Fitting a Minibinder to a Roadblock/LAMTOR2 Domain

A binder for this Roadblock/LAMTOR2 domain-containing protein from Gammaproteobacteria must cover a chemically mixed surface. Alanine, valine, leucine and serine line a helical face, while charged side chains lie along its edge and in nearby loops. Burying the nonpolar groups is favorable, but any polar group that loses its water needs a new partner. Nothing here was measured: all structures and outcomes are computed predictions.

The target sequence is: MTESFNQVFSDIESKLKHVKVLNLTTADGFPLFTQCIDGFDIETDKLSAVTSSLTALSKAAAKQLLTSQFESTCIETDKGLLYMIQTNYQDKQCILSMLSGDKPNLAQIRYFMNKLAKYIETATLSADK

The starting binder, of 63 residues, is: DLKKEFFKIAIKFLKNARKNGYSKSAIDAHKEIAKEVVKAYKDFLEDDEDKSLSKELEDLIKQ

Folding the sequences together gives this model.
């Protein structure tokens, strides 16, 4: 059944404080779905380009330095956190990413983002509200 | 070789974004990442492939 990406965002926002943006992007950088909190302005195309590129670079690093499969990338700042994880959506490789505000709980973010990534692999999503 | 992979990835994304007509904001983001890759490795171009990849990426950035 189809679930709106807005509802997906609302569900994760209810479980994690300070979630600002949730984004799903193809591995080659095309934006599929983005939801933000009210009043938060983000350039969706820029977010998708950055997350897809950084994920590809991180995958190469994991393979070369650890001889291992990539799982996730996290960028921490004093103003918030960007978390990126691989998933599939409708048989395409995608990047699920989240921008969180200050005082993020990385363990909770990893837990819920892993669950969401698995849900997306079998979901049908819409941009409707 | 991670350096070579980073060059190849940056080249691939910038070429793909232009080929598929992605927005200026997306292309500019790829260019900024490409610039950082060039900067990170410019003193470590050890073989002919390194030099060729770096030059190709620099040329793409300038387009």
């Amino acid at each position: 059944m189809t679930e709106s990406f807005n509802q997906v965002f609302s569900d994760i926002e209810s479980k994690l404080k300070h979630v600002k943006v949730l984004n799903l992007t193809t591995a080659d950088g095309f934006p599929l779905f983005t939801q933000c909190i009210d009043g938060f302005d983000i350039e969706t195309d820029k977010l998708s380009a950055v997350t897809s590129s950084l994920t590809a670079l991180s995958k190469a690093a994991a393979k070369q330095l650890l001889t291992s499969q990539f799982e996730s990338t996290c960028i921490e700042t004093d103003k918030g956190l960007l978390y990126m994880i691989q998933t599939n959506y409708q048989d395409k490789q995608c990047i699920l990413s989240m921008l969180s505000g200050d005082k993020p709980n990385l363990a909770q973010i990893r837990y819920f983002m892993n669950k969401l990534a698995k849900y997306i692999e079998t979901a049908t999503l819409s941009a409707d509200k | 070789d991670l350096k070579k992979e980073f060059f190849k990835i940056a080249i691939k994304f910038l070429k793909n974004a232009r080929k598929n007509g992605y927005s200026k904001s997306a292309i500019d983001a790829h260019k900024e990442i490409a610039k950082e890759v060039v900067k990170a490795y410019k003193d470590f171009l050890e073989d002919d492939e390194d030099k060729s990849l770096s030059k190709e990426l620099e040329d793409l950035i300038k387009q």

The binder's first helix lies across target Ala56, Leu57 and Ala60 and runs toward the loop bearing target Asp28. Its second helix follows the target from Asp45 to Ser53. Each trial modifies the running best and is compared with it, and every replacement is in the binder.

Trial 1 makes the replacement Asn20→Lys in the first helix, where the asparagine has no lasting contact with the target. The change is predicted to strengthen binding. Lys20 forms a salt bridge with target Asp28, and binder Asn16 shifts its hydrogen bond from that residue's backbone to its side chain. The long, positive lysine probably reaches a carboxylate that asparagine could not. This design becomes the running best.

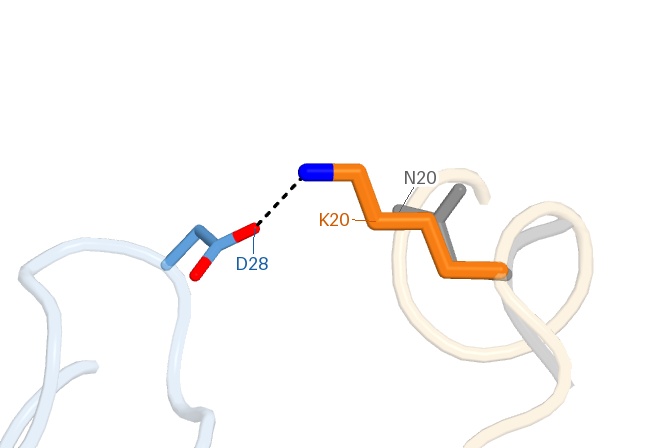
Asn20→Lys beside target Asp28, with the old side chain in gray, the new one in orange and the target in blue. Here and below, any dashes link polar atoms that lie close in one sampled model; the description keeps to bonds found in a majority of the models.

Trial 2 combines Ala26→Gln/Ile33→Phe in the second helix. Ala26 lightly contacts target Asp45 and Ala49, and Ile33 grazes target Val50, Ser53 and Leu57. Together they are predicted to destabilize the complex. Gln26 rests against target Phe30 and Asp45, and Phe33 against Ser53, Leu54 and Leu57, but binder Ser23 loses its hydrogen bond to Asp45, which binder Ser25 now engages. The added bulk may displace the helix, though neither replacement can be singled out.

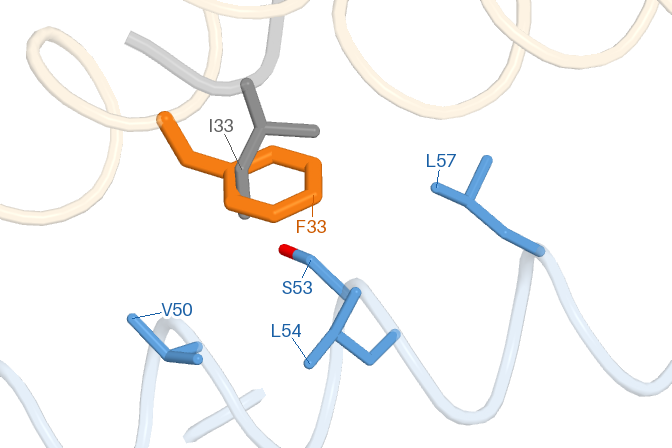
Ile33→Phe near target Val50, Ser53, Leu54 and Leu57.

Trial 3 introduces Asn16→Lys/Ala29→Phe. Asn16 hydrogen-bonds to target Asp28, while Ala29 sits lightly against target Lys46, Ala49 and Val50. Binding is predicted to weaken greatly, and the model finds no reliable bound arrangement. A lost hydrogen bond or a ring crowded between helices could be responsible.

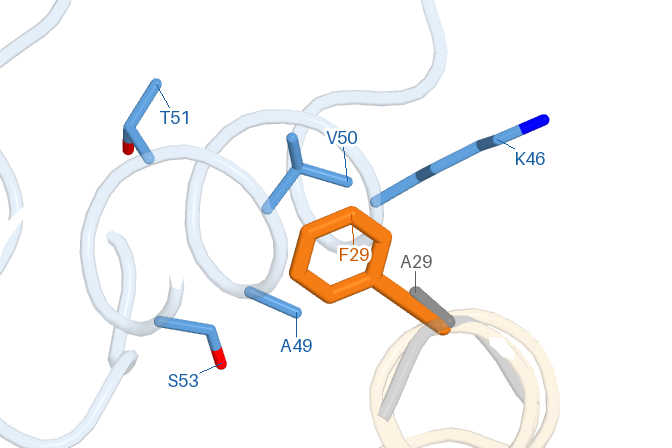
Ala29→Phe, laid onto the earlier design's pose, with target Lys46, Ala49, Val50, Thr51 and Ser53.

In trial 4, Asp1→His alters the amino terminus, which only brushes target Gln64. Predicted binding is essentially unchanged. His1 is just as loosely engaged, suggesting that this side chain contributes little, and the running best keeps its aspartate.

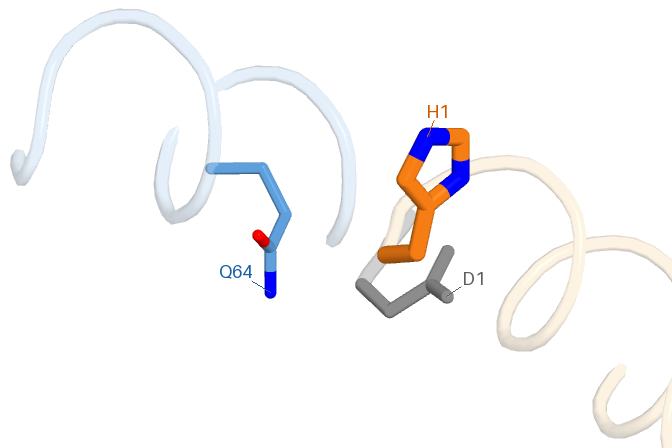
Asp1→His beside target Gln64.

Trial 5 tests Ser25→Gln, at a second-helix serine that hydrogen-bonds to target Glu43. The complex is predicted to be about as stable as before. Gln25 gives up that bond and skims target Asp45, while binder Ala29 and Ile33 settle against target Lys46 and Val50. The bond may be worth little, or the closer packing may offset its loss. The replacement is not retained.

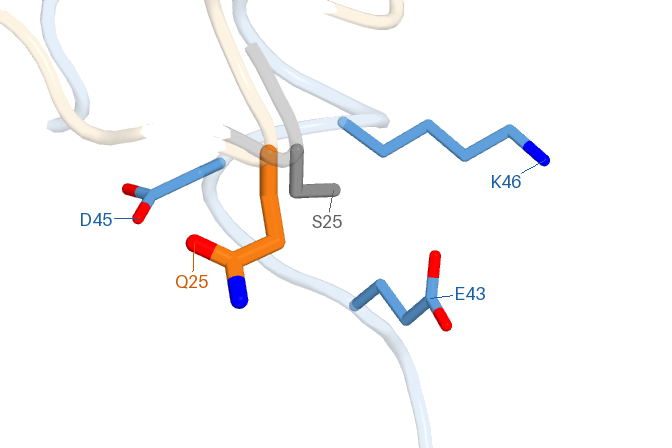
Ser25→Gln near target Glu43, Asp45 and Lys46.

Trial 6 pairs Phe6→Leu/Asn16→Glu, changing the ring that lies on target Leu57 and the amide bonded to target Asp28. The pair is predicted to destabilize the complex severely, leaving no dependable placement for the binder. Glutamate could repel Asp28, and leucine offers less surface to Leu57, but their effects cannot be separated.

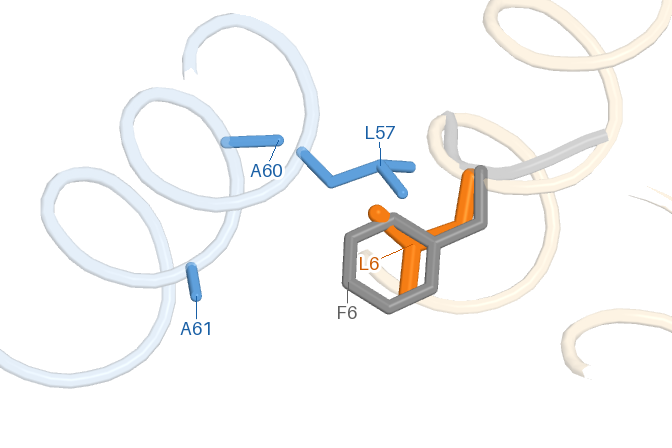
Phe6→Leu with target Leu57, Ala60 and Ala61.

Trial 7 changes the ring on target Leu57 alone, with Phe6→Val. This is predicted to weaken binding. Val6 still meets Leu57, but binder Leu2 loses contact with target Ala61. A short, branched side chain probably fills this nonpolar patch less well, and valine is also less suited to a helix.

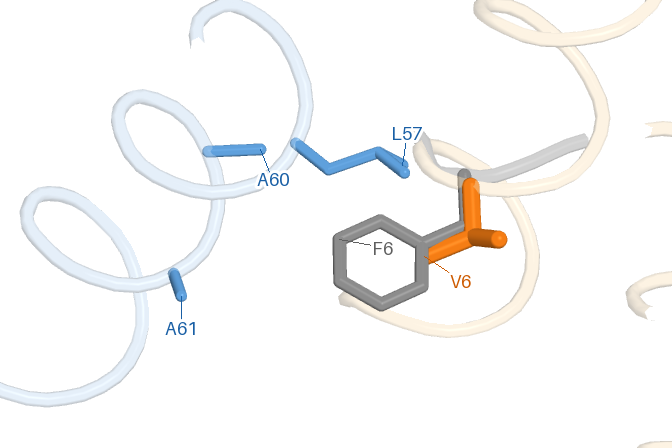
Phe6→Val with target Leu57, Ala60 and Ala61.

In trial 8, Asn16→Gln lengthens the amide that hydrogen-bonds to target Asp28 by one methylene group. The prediction is a less stable complex. Gln16 makes only glancing contact with Asp28, and binder Tyr22 no longer lies against that residue. Since the functional group is the same, reach seems to matter, a reading consistent with the earlier variants carrying the longer lysine and glutamate.

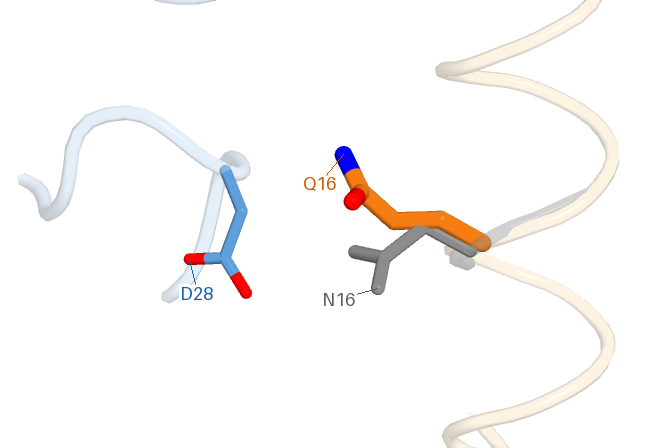
Asn16→Gln beside target Asp28.

Trial 9 makes the replacement Phe13→His, where the first-helix phenyl ring spans target Asp28, Ser52, Ser53 and Ala56. Binding is predicted to weaken. His13 hydrogen-bonds to Ser53 and rests against it but leaves the other residues, and binder Tyr22 shifts its packing from target Asp28 to Gly29. In this design, the new bond apparently does not repay the lost coverage.

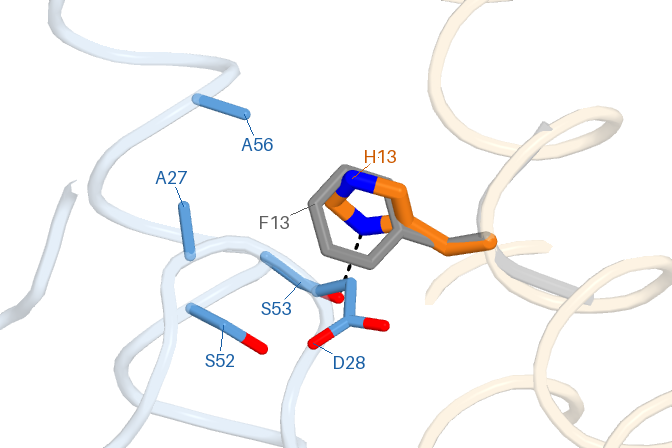
Phe13→His among target Ala27, Asp28, Ser52, Ser53 and Ala56.

Trial 10 introduces Glu5→Phe at a first-helix position on the fringe of target Ala60 and Gln64. The replacement is predicted to destabilize the complex. Phe5 leans against Gln64 and no contact is lost elsewhere, so the contacts do not explain the result.

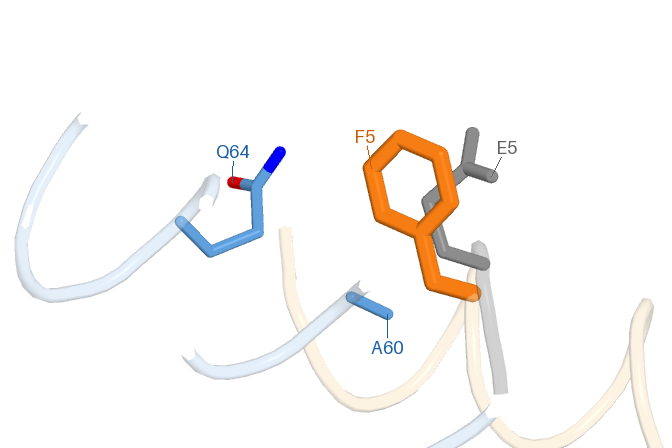
Glu5→Phe near target Ala60 and Gln64.

In trial 11, Ala29→Asp puts a charge in place of the methyl group facing target Lys46, Ala49 and Val50. Binding is predicted to weaken sharply, and no credible bound arrangement emerges. Although Lys46 might seem a natural partner, the carboxylate probably has too little room and too little water beside Ala49 and Val50.

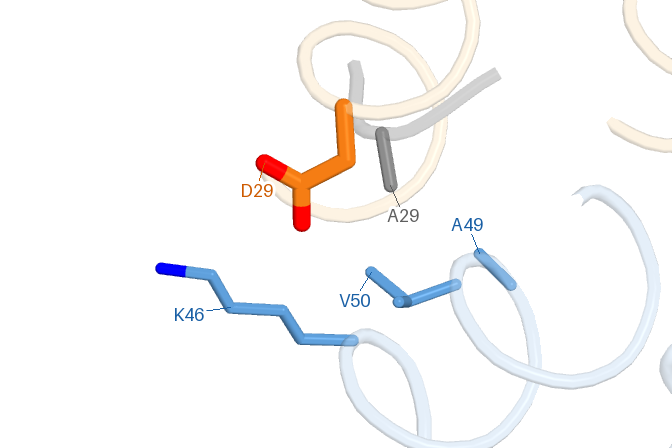
Ala29→Asp with target Lys46, Ala49 and Val50.

Trial 12 combines Asp1→His/Ile9→Ser. Asp1 brushes target Gln64, whereas Ile9, in the first helix, covers target Ala56 and Leu57. The combination is predicted to destabilize the complex greatly, and the binder cannot be placed with confidence. Because Asp1→His alone made little difference, Ile9→Ser is the likely cause: a small hydroxyl side chain is a poor cover for a nonpolar patch.

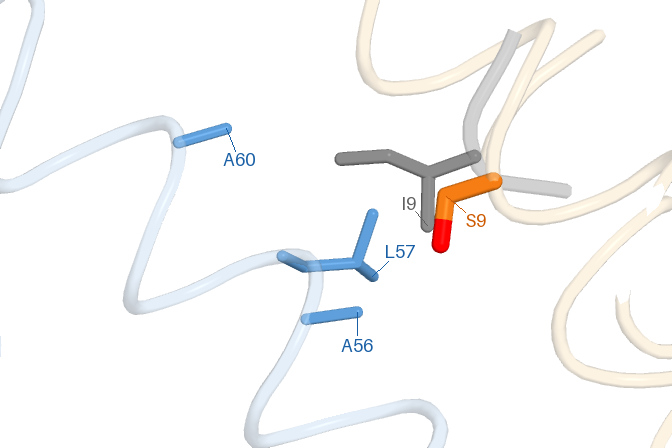
Ile9→Ser with target Ala56, Leu57 and Ala60.

Trial 13 tests Leu2→Gln/Phe6→Tyr. Leu2 nestles among target Ala60, Ala61, Gln64 and Leu65, next to the contact between Phe6 and target Leu57. Weaker binding is predicted. Tyr6 reaches Ala60 as well as Leu57, and the second helix gains some packing, but Gln2 keeps only Gln64. Losing the leucine's nonpolar contacts is a plausible cause, although the tyrosine may share responsibility.

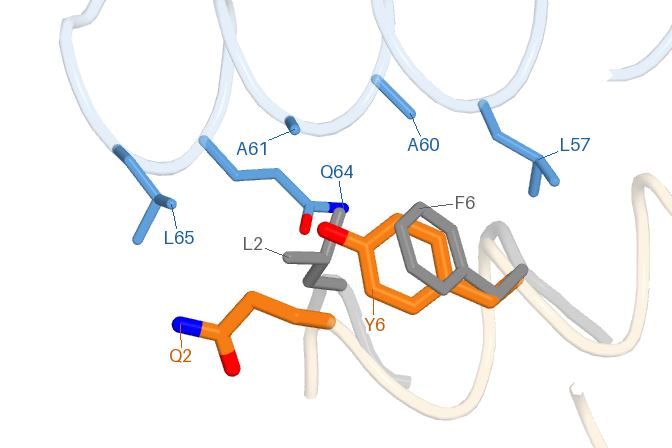
Leu2→Gln/Phe6→Tyr with target Leu57, Ala60, Ala61, Gln64 and Leu65.

Trial 14 pairs Asp1→Asn/Ala29→Gly, at residues that lightly touch target Gln64 and target Lys46, Ala49 and Val50, respectively. The pair is predicted to stabilize the complex. Both new residues remain loosely engaged, but the backbone of binder Leu2 now hydrogen-bonds to Gln64, and binder Ile33 settles onto Val50 and Ser53. Binder Ser23 loses some packing against target Asp45. Glycine may let the helices approach more closely, which would fit the results with larger residues at position 29, but neither replacement is tested alone. Both enter the running best.

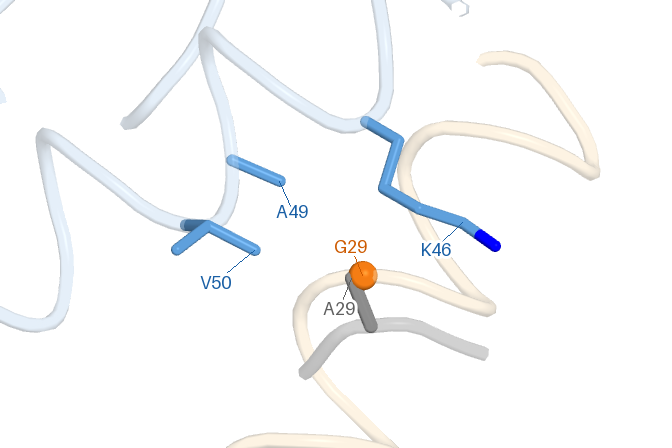
Ala29→Gly with target Lys46, Ala49 and Val50.

In trial 15, Phe6→Trp enlarges the ring that lies on target Leu57. This is predicted to strengthen binding. Trp6 keeps the packing and adds a hydrogen bond to the backbone of Leu57, although binder Leu2 loses its backbone bond to target Gln64. The indole probably suits the patch because it offers both a broad nonpolar face, which valine lacks, and an NH donor. Trp6 is carried forward.

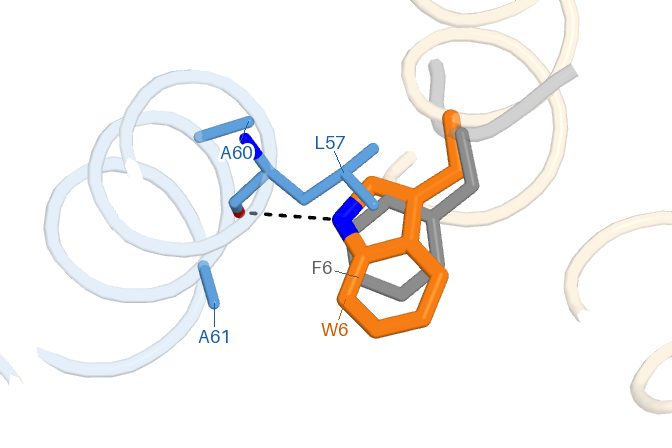
Phe6→Trp with target Leu57, Ala60 and Ala61.

Trial 16 makes the replacement Ser54→Phe in the third helix, where the serine has no persistent target contact. The complex is predicted to be destabilized. Phe54 does not engage the target either, yet binder Leu2 loses contact with target Leu65. Any effect is presumably indirect, and the contacts leave its cause unclear.

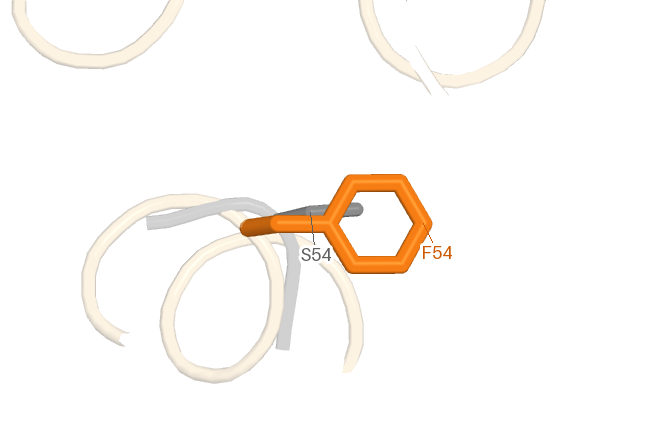
Ser54→Phe, with no target residue close enough to be drawn.

Trial 17 returns to Phe13→His in the present running best, where the phenyl ring still spans target Asp28, Ser52, Ser53 and Ala56. This time predicted binding hardly changes. His13 again trades broad packing for a hydrogen bond to Ser53, but binder Tyr22 keeps its place. The cost of the exchange seems to depend on the rest of the interface, and Phe13 stays.

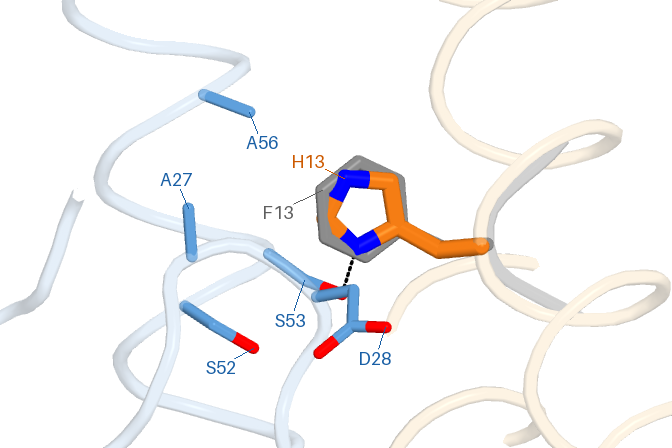
Phe13→His with target Ala27, Asp28, Ser52, Ser53 and Ala56.

Trial 18 tests Ile33→Val, shortening a side chain that now contacts target Val50, Ser53 and Leu54. The predicted stability of the complex is about the same. Val33 retains Val50 and Ser53, suggesting that the contact with Leu54 is dispensable. The running best keeps isoleucine.

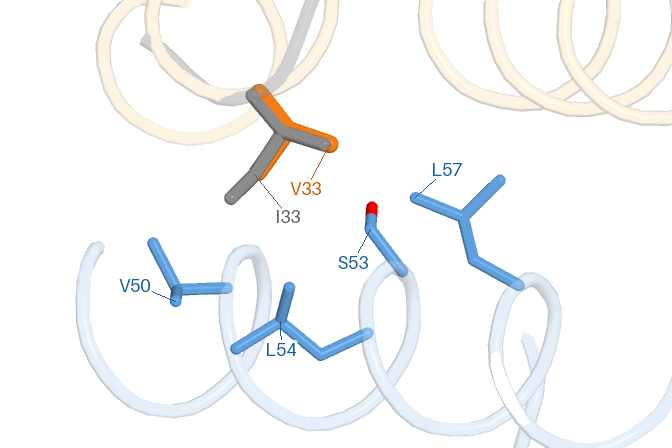
Ile33→Val with target Val50, Ser53, Leu54 and Leu57.

The best design overall is that of trial 15, carrying Asp1→Asn/Phe6→Trp/Asn20→Lys/Ala29→Gly. Its interface is modelled with confidence, and it is predicted to bind far more strongly than the starting design.

Its sequence is: NLKKEWFKIAIKFLKNARKKGYSKSAIDGHKEIAKEVVKAYKDFLEDDEDKSLSKELEDLIKQ

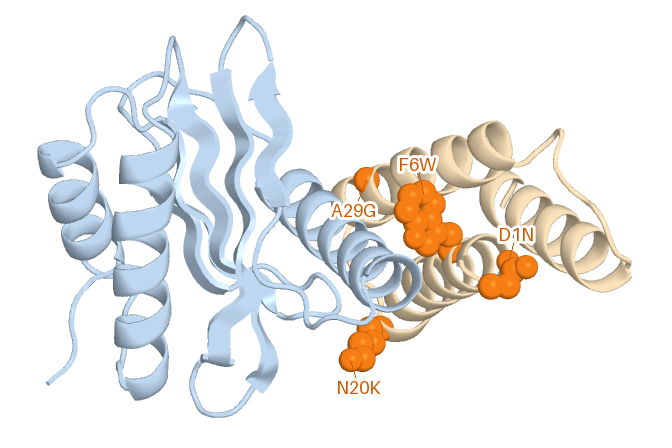
The final complex, with the target in pale blue, the binder in pale orange and side chains that differ from the start as orange spheres.

The predictions favor a binder that covers the target's nonpolar stretch from Ala56 to Leu65 with leucine at position 2, tryptophan at 6 and isoleucine at 9. Phenylalanine at 13 extends this cover, though histidine is tolerated in one setting. At target Asp28, they favor the short amide of binder Asn16 and the positive charge of Lys20, with Tyr22 adding a hydrogen bond. Along the target's Asp45 to Leu54 stretch, binder Ser23 and His30 supply hydrogen bonds, position 29 appears to need a very small residue, and position 33 accepts isoleucine or valine. The changes to avoid, on these predictions, are smaller side chains at 6 and 9, longer ones at 16, a carboxylate at 29, and phenylalanine at 5 or 54. Combined replacements also suggest caution with a polar residue at 2 or added bulk at 26, 29 and 33.